Scientist: The target is 2,4-dihydroxyhept-2-ene-1,7-dioic acid aldolase from Rhodobacterales, with this sequence: MLTASAYLETANGSKYLQQLCKHFAHKVPVEYDATSAKAAMPAGPATMQADENGLHMVVTAEDDATMKRAKFVFEDHLKKFAFREPFDSLDWTDGTAGEAAA

The starting antibody Fv is: VH: EVQLVQSGAEVKKPGASVKVSCKASGYTFTKHVMHWVRQAPGQGLEWIGGIIPKYGDTKYRQKFQGRVTMTADTSTSTVYMELSSLRSEDTAVYYCARLSYIRLSSYYVNVIAVWGQGTLVTVSS VL: DVQVTQSPSSLSASVGDRVTITCRSSQSLLNYFFLQTLSWYLHKPGKAPQLLIYEASTRASGVPDRFSGSGSGTDFTLTISSLQPEDFATYYCMQDTDSPTTFGQGTKVEIK

The predicted pose of the binder on its target:
């Protein structure tokens, strides 16, 4: 069970969290509000936390190949929603997420 | 046991509307997308749309956009599909069907696995 | 929209026959995880559709092992290895990798 986290600095953290959740909820179980989310993604549980400074994302997977895909799912969808704030990639940190988001 | 029980058969005139209900039991209603699918006589299965009951979010097939409305009542665990401006070609059996999530190896996958019994809607001039 | 097209539209067969039905998608059904939401259903008049195969090749619970699915990407096959009397029905493939969800036009399997 592998874990990875990323943080996007943006004033629109809550907006992007909700857009991602509304999109994913058509395919997987999602529970969310304006600042927090849990999604039963195909690779494993994922969570998000939004604050005024940005969006914290945590993904899980059972192996390295699946983790790469779990990261890409979030990156690709977030790029599409954040078309007015373009970015190339998220800076993922492997391992247990810190307590920085909340 | 997961069950989807639909409302009874309806006979309507062209131009009218119909509202079909689908009462769910045996699972957490708010955690699963509900789809609607129909089959007209002599025709195949046709997806109409789906709803996320907790949030009321919907997706409709484009040919039904503007004529279909799906709603959910979480207090009764019931999903509704309303189709307006009915025509004879809307005569069909209408099914609700629940999206299921199944563990497959290292992944969870989704599949439409649980279906209601069907509701015949007849539109006759 | 992703279209899925079945072949043949109908066939006649006898009990014990091997039956093969194909489903072709207008684009690859592989998603980000190389999973493909391609399912096969059996449908009889007056009954709800019954799930046979999901993820192209996985039998649903309670489905006899004479039913098998294969294929990847755009080309998929449902095989019934030895047709039984209860197997005379209409069969549908369905994709849900991309919205909207779409069904094939159906394949009616009739008794010869």
């Amino acid at each position: 069970m592998l874990t990875a986290s990323a943080y996007l600095e943006t004033a629109n953290g809550s907006k992007y969290l909700q857009q991602l959740c509304k999109h994913f909820a058509h395919k997987v179980p999602v529970e969310y509000d304006a600042t927090s989310a849990k999604a039963a993604m195909p690779a494993g549980p994922a969570t998000m936390q939004a604050d005024e400074n940005g969006l914290h994302m945590v993904v899980t997977a059972e192996d390295d190949a699946t983790m790469k895909r779990a990261k890409f799912v979030f990156e690709d969808h977030l790029k599409k929603f954040a078309f007015r704030e373009p970015f190339d990639s998220l800076d993922w940190t492997d391992g247990t997420a810190g307590e920085a988001a909340a | 046991e997961v069950q989807l029980v639909q409302s009874g058969a309806e006979v309507k005139k062209p131009g009218a509307s119909v509202k079909v209900s689908c009462k769910a039991s045996g699972y957490t209603f708010t955690k699963h997308v509900m789809h609607w699918v129909r089959q007209a006589p002599g025709q195949g299965l046709e997806w109409i749309g789906g709803i996320i009951p907790k949030y009321g979010d919907t997706k409709y097939r484009q040919k039904f956009q503007g004529r279909v409305t799906m709603t959910a009542d979480t207090s009764t665990s019931t999903v509704y599909m309303e189709l307006s401006s009915l025509r004879s070609e809307d005569t069909a059996v209408y099914y609700c069907a629940r999206l299921s999530y199944i563990r497959l190896s290292s992944y969870y996958v989704n599949v439409i696995a649980v279906w209601g019994q069907g509701t015949l809607v007849t539109v006759s001039s | 929209d992703v279209q899925v097209t079945q072949s043949p539209s109908s066939l006649s067969a006898s009990v014990g026959d091997r039956v093969t039905i194909t489903c072709r998608s207008s684009q690859s059904l592989l998603n980000y995880f190389f999973l493909q939401t391609l399912s096969w259903y059996l449908h009889k008049p007056g009954k709800a559709p019954q799930l046979l195969i999901y993820e192209a090749s996985t039998r649903a619970s309670g489905v006899p092992d004479r039913f098998s699915g294969s294929g990847s990407g755009t080309d998929f096959t449902l095989t019934i290895s030895s047709l039984q009397p209860e197997d005379f029905a209409t069969y549908y493939c369905m994709q849900d990798t991309d919205s909207p969800t779409t069904f094939g036009q159906g394949t009616k399997v009739e008794i010869k």

Colleague: All structures and binding outcomes here are computed predictions, not measurements.

Scientist: With each chain numbered sequentially, the first trial is heavy Tyr55→Phe, in CDR-H2. What happens?

Colleague: It is predicted to bind far worse. Heavy Tyr55 rests against target Tyr32 and hydrogen-bonds to its backbone. Phenylalanine keeps the ring contact but has no hydroxyl to make the bond, which suggests that this polar link is an important anchor.

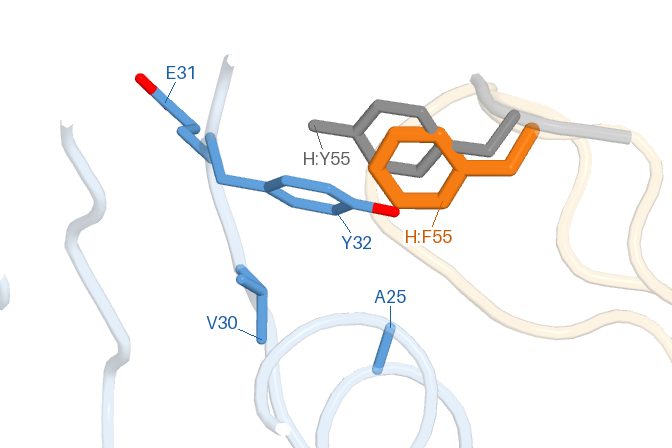
Heavy Tyr55→Phe near target Glu31 and Tyr32, with the old side chain gray, the new one orange and target residues blue. Dashes in these pictures mark polar contacts in a single prediction; the description keeps to bonds found in a majority of the models.

Scientist: What about heavy Tyr55→Phe together with heavy Leu99→Met, in CDR-H3?

Colleague: A large predicted loss against the baseline, still the starting design. Heavy Leu99 originally lies against target Lys27, but the variant cannot be placed reliably, so its contacts are unknown. The missing hydroxyl may be enough to explain the result.

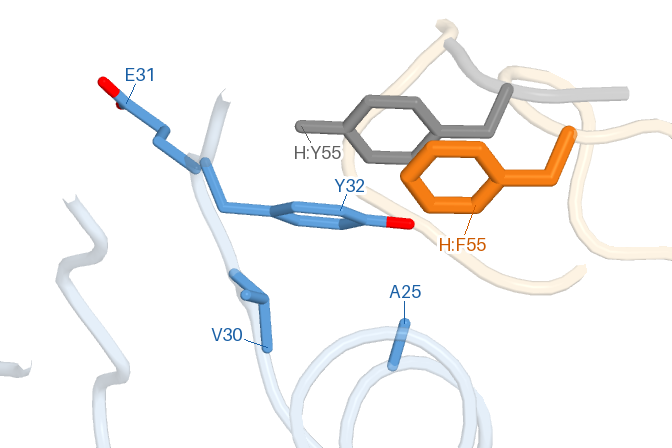
Heavy Tyr55→Phe with target Ala25, Val30, Glu31 and Tyr32.

Scientist: How do heavy Ile52→Tyr and light Phe34→Tyr fare?

Colleague: They are predicted to impair binding severely. In CDR-H2, heavy Ile52 sits against target Ala25 and His26. Tyrosine gains a hydrogen bond to the backbone of target Val30 but leaves His26, which also loses its bond to heavy Asp57. Light residue 34, in CDR-L1, touches target Arg69 either way. The bulk at heavy 52 may be disruptive, though neither mutation is isolated.

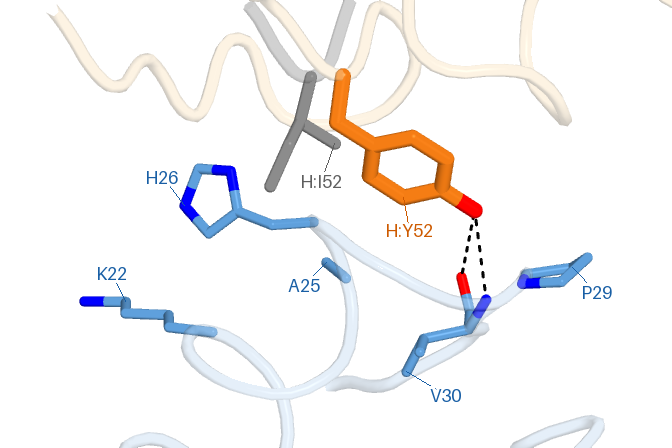
Heavy Ile52→Tyr beside target Ala25, His26 and Val30.

Scientist: And heavy Lys31→Arg in CDR-H1, with heavy Lys54→Arg in CDR-H2?

Colleague: That pair is predicted to bind better and becomes the baseline. The salt bridge to target Glu31 passes from heavy Lys31 to heavy Arg54, where lysine hardly reached it. Heavy Arg31 settles against target Pro29, while heavy Asp57 loses its bond to target His26. Arginine's longer reach and broad charged group plausibly suit this glutamate, but the credit belongs to the pair.

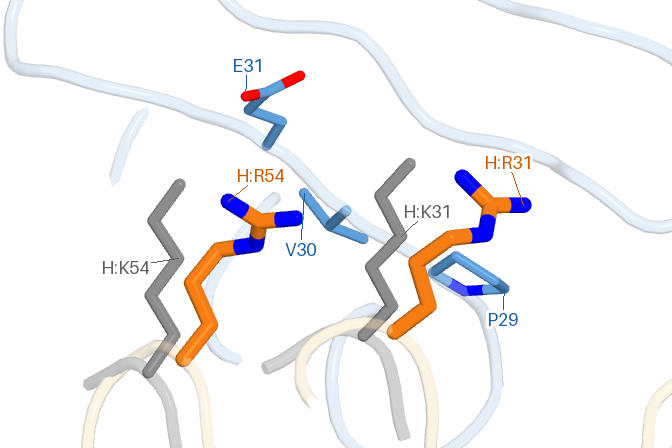
Heavy Lys31→Arg and Lys54→Arg near target Pro29 and Glu31.

Scientist: What does heavy Ser106→Gly do in CDR-H3?

Colleague: Predicted binding is essentially unchanged, so serine stays. It contacts target Glu62, whereas glycine only grazes that area. Heavy Arg31 gains a salt bridge to target Glu31, so the serine contact may be either minor or compensated.

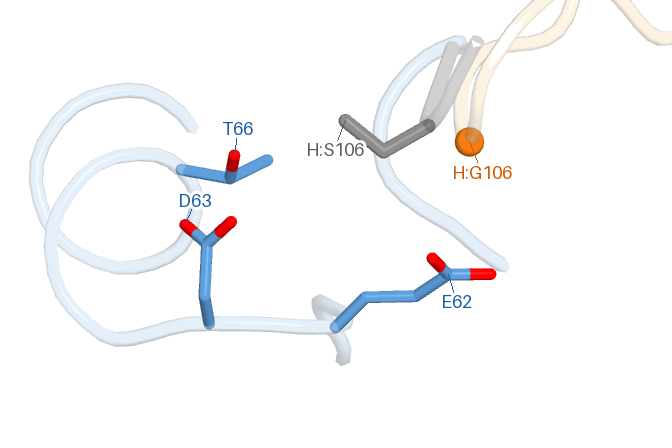
Heavy Ser106→Gly with target Glu62, Asp63 and Thr66.

Scientist: Suppose heavy Ile52→Ala comes with the reversion heavy Arg54→Lys.

Colleague: The result is a predicted loss. Alanine reaches target Ala25 but not His26, and lysine touches target Glu31 without the salt bridge. Heavy Asp57 finds new polar partners, but light Tyr32 loses much of its hold on the target. Both shorter side chains give up an interaction, so either could contribute.

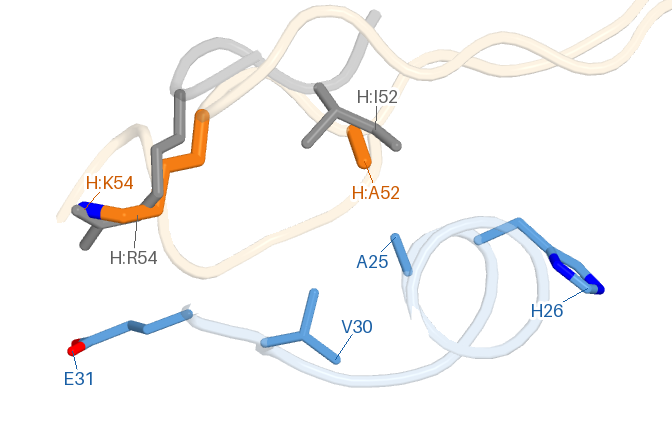
Heavy Ile52→Ala and Arg54→Lys near target Ala25, His26 and Glu31.

Scientist: What comes of light Phe33→Asp, in CDR-L1?

Colleague: It is predicted to bind worse. The ring covers a patch formed by target Pro42, Ala43, Arg69, Ala70 and Val73, while aspartate merely brushes Val73. Despite the arginine, this patch is mostly nonpolar and probably suits a broad hydrophobic group better than a small charged one.

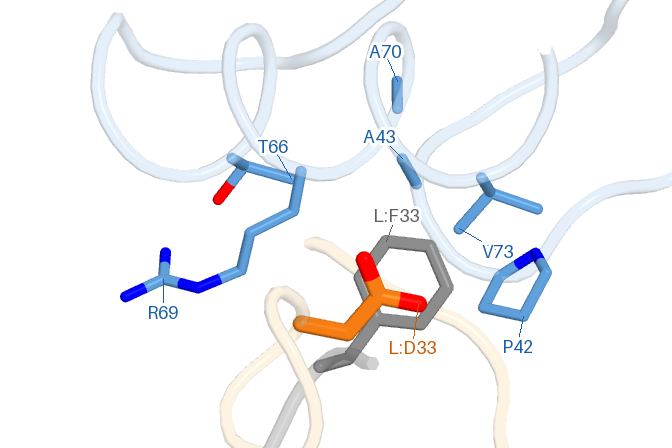
Light Phe33→Asp among target Pro42, Ala43, Arg69 and Val73.

Scientist: Next is heavy Arg54→Gln with heavy Tyr101→Phe, in CDR-H3.

Colleague: Here the predicted loss is large. Neutral glutamine gives up the salt bridge to target Glu31, although heavy Arg31 forms one instead, leaving target Pro29. Heavy Phe101 keeps the tyrosine's contacts with target Val28 and Pro29 but trades Lys27 for Ala40. The lost charge and the lost hydroxyl are both plausible causes.

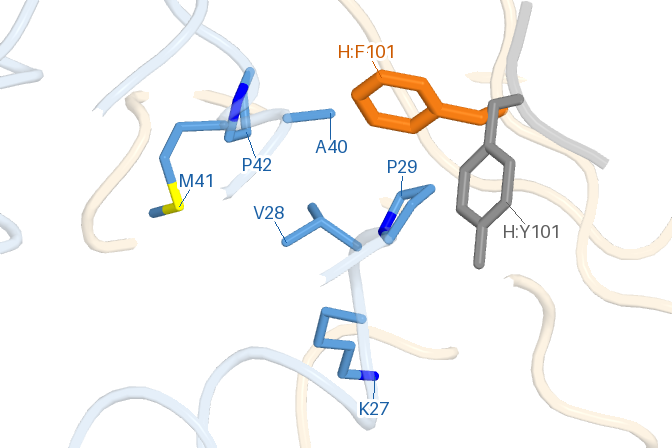
Heavy Tyr101→Phe with target Lys27, Val28, Pro29 and Ala40.

Scientist: And heavy Ile52→Met combined with heavy Tyr55→Phe?

Colleague: This variant is predicted to bind much worse. Methionine only skims target Ala25, where isoleucine fits against both Ala25 and His26. Phenylalanine again lacks the bond to the backbone of target Tyr32. That mutation is very costly alone, so methionine's share is unclear.

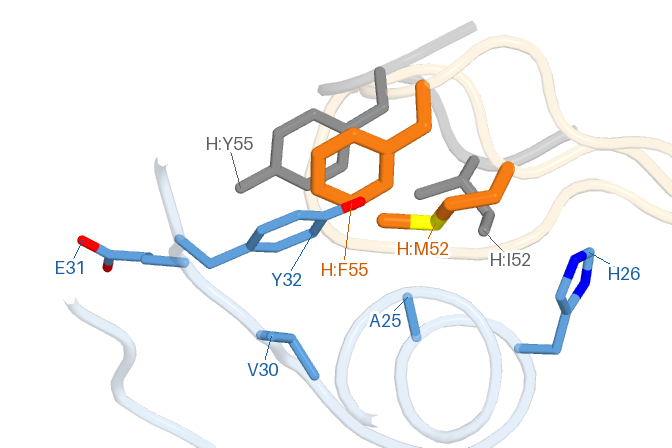
Heavy Ile52→Met and Tyr55→Phe near target Ala25, His26 and Tyr32.

Scientist: Within CDR-H3, what about heavy Tyr107→Asn and Asn110→Arg?

Colleague: They are predicted to impair binding greatly. Heavy Asn107 still touches target Pro42 but loses the tyrosine's packing and hydrogen bond with target Thr66. Heavy Arg110 replaces a bond to the backbone of target Lys27 with a positive charge pressed close to that lysine. Repulsion may unsettle the loop, since heavy Leu99 also leaves the lysine and heavy Arg103 loses its salt bridge to target Glu62.

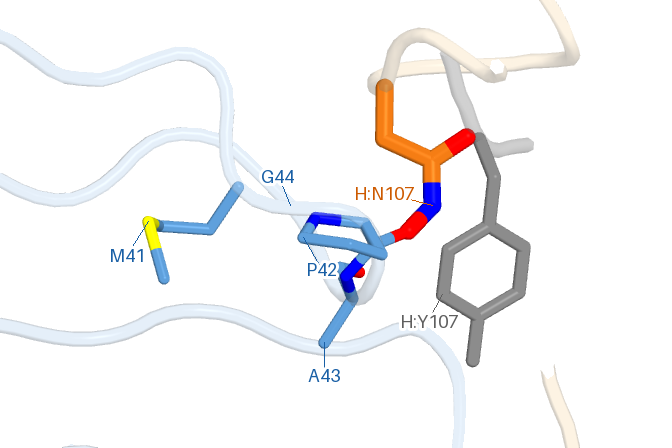
Heavy Tyr107→Asn near target Pro42 and Ala43, with the old binder laid onto the new pose.

Scientist: How does light Tyr32→Ile compare with the baseline?

Colleague: It brings a predicted loss. This CDR-L1 tyrosine lies along a target helix, touching Phe72, Val73, Asp76 and His77 and hydrogen-bonding to Asp76. Isoleucine meets only target Arg69 and Phe72. Hydrophobicity alone apparently cannot replace the ring's reach and hydroxyl.

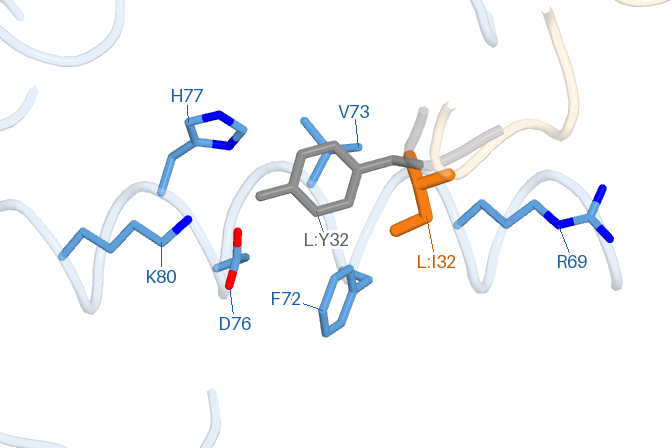
Light Tyr32→Ile beside target Phe72, Val73, Asp76 and His77.

Scientist: What happens with heavy Ile52→Val and Tyr101→Lys?

Colleague: The pair is predicted to bind worse. Valine preserves the contacts with target Ala25 and His26, but lysine abandons the tyrosine's place on target Lys27, Val28 and Pro29. Light Phe33 also loses some packing. The contacts point toward the missing ring at heavy 101, without proving it.

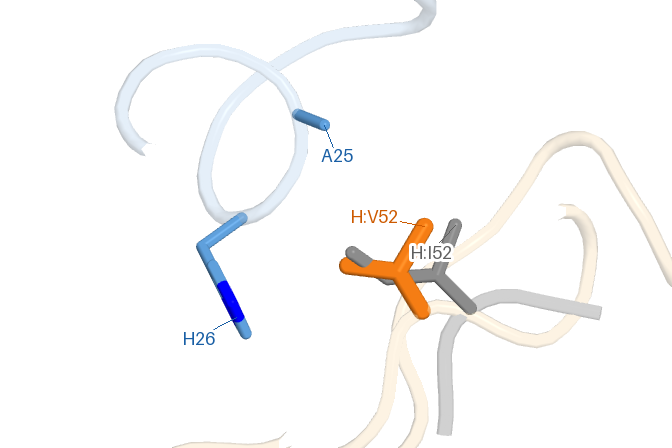
Heavy Ile52→Val with target Ala25 and His26.

Scientist: And heavy Val33→His, in CDR-H1?

Colleague: That mutation is predicted to impair binding. Valine rests on target His26, whereas histidine meets target Pro29 and the whole binder shifts. Heavy Ile52 moves from target Ala25 and His26 to Glu31. The larger, more polar ring probably does not fit where valine sits.

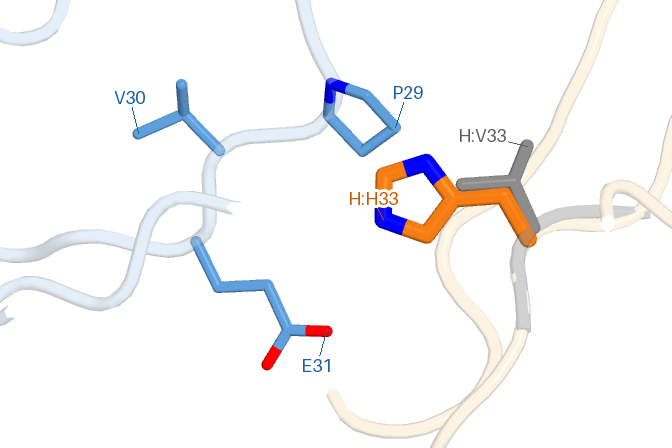
Heavy Val33→His near target Pro29 and Glu31, with the old binder laid onto the new pose.

Scientist: What does heavy Asn110→Val give?

Colleague: A predicted gain, and it joins the baseline. The bond to the backbone of target Lys27 disappears, and valine has only glancing contact with target Lys27 and Val28. Nearby, heavy Ser106 gains hydrogen bonds to target Asp63 and Thr66, and heavy Tyr108 takes over target Val28 from heavy Tyr101. Heavy Tyr107 loses its Pro42 contact and Thr66 bond on the target. The benefit seems indirect, perhaps because branched valine favors a different CDR-H3 shape.

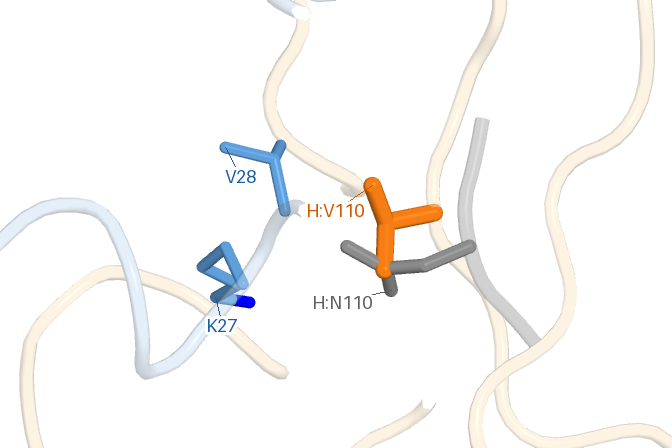
Heavy Asn110→Val beside target Lys27 and Val28.

Scientist: From there, how about heavy Asp57→Ser and Val110→Asp?

Colleague: They are predicted to bind far worse. In the baseline, heavy Asp57 of CDR-H2 scarcely meets target Lys22 and His26, and heavy Val110 is similarly peripheral. No dependable arrangement emerges for the variant, so contacts cannot explain the loss.

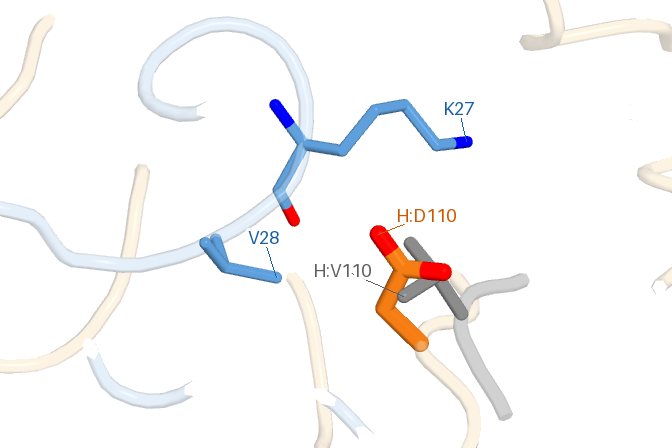
Heavy Val110→Asp with target Lys27 and Val28.

Scientist: What of heavy Arg103→Lys and Tyr108→Ile, both in CDR-H3?

Colleague: This trial gives a large predicted loss. Lysine keeps the salt bridge to target Glu62, and isoleucine keeps the packing and backbone-to-backbone bond with target Pro42. Gone are the tyrosine's contacts with target Val28, Ala40 and Met41, including its bond to the Ala40 backbone. That makes the mutation at heavy 108 the likelier cause.

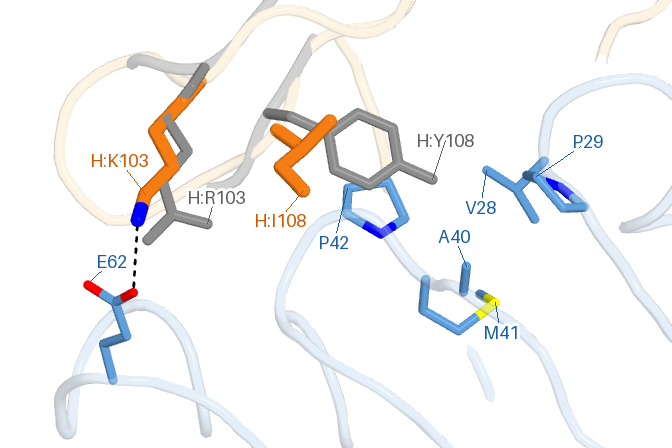
Heavy Arg103→Lys and Tyr108→Ile near target Val28, Ala40, Pro42 and Glu62.

Scientist: And heavy Ile52→Val with light Thr97→Lys, in CDR-L3?

Colleague: Together they are predicted to improve binding, and both are kept. Valine touches target Ala25 and His26 just as isoleucine does. Light Thr97 grazes target Lys27, and its replacement has no consistent target partner. These contacts do not explain the gain, and neither mutation can be credited alone.

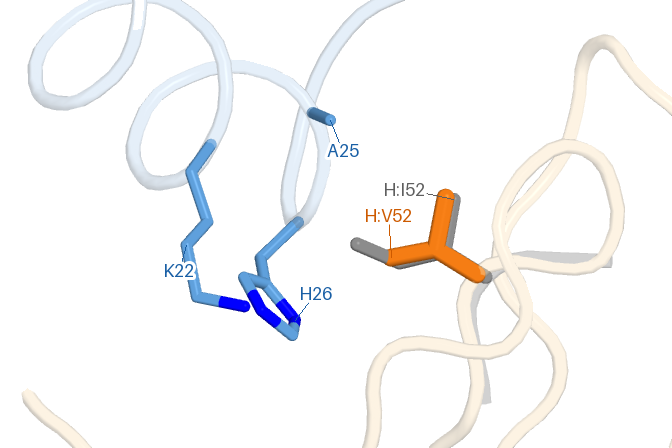
Heavy Ile52→Val near target Lys22, Ala25 and His26.

Scientist: Which design comes out best overall?

Colleague: The one carrying heavy Lys31→Arg, Ile52→Val, Lys54→Arg and Asn110→Val, plus light Thr97→Lys. It is predicted to bind far better than the start, with a confidently modelled interface: VH: EVQLVQSGAEVKKPGASVKVSCKASGYTFTRHVMHWVRQAPGQGLEWIGGIVPRYGDTKYRQKFQGRVTMTADTSTSTVYMELSSLRSEDTAVYYCARLSYIRLSSYYVVVIAVWGQGTLVTVSS VL: DVQVTQSPSSLSASVGDRVTITCRSSQSLLNYFFLQTLSWYLHKPGKAPQLLIYEASTRASGVPDRFSGSGSGTDFTLTISSLQPEDFATYYCMQDKDSPTTFGQGTKVEIK

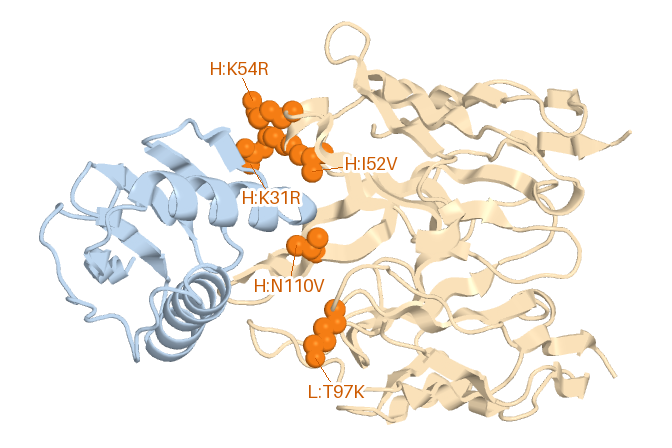
The final complex, with the target pale blue, the binder pale orange and side chains that differ from the start as orange spheres.

Scientist: So what does this target want from a binder?

Colleague: The predictions favor aromatic side chains at several anchors. Single mutations support heavy Tyr55 bonding to the backbone of target Tyr32, light Tyr32 along the helix bearing target Val73, and light Phe33 on the patch around target Pro42. Paired mutations suggest keeping heavy Tyr101 and Tyr108, which in the final design combine packing with bonds to the target's backbone.

Around these, the favored design matches charges: heavy Arg54 with target Glu31, heavy Arg103 with target Glu62, heavy Asp57 with target Lys22, and light Asp96 with target Lys27. Compact, branched hydrophobic residues suit heavy 33 and 52, beside target His26, and valine at heavy 110 seems to help through loop shape.

The predictions argue against removing the hydroxyl at heavy 55, replacing the anchoring rings with aliphatic or charged groups, and crowding target His26. Less certainly, since it only comes in pairs of mutations, they also disfavor a charge of either sign at heavy 110.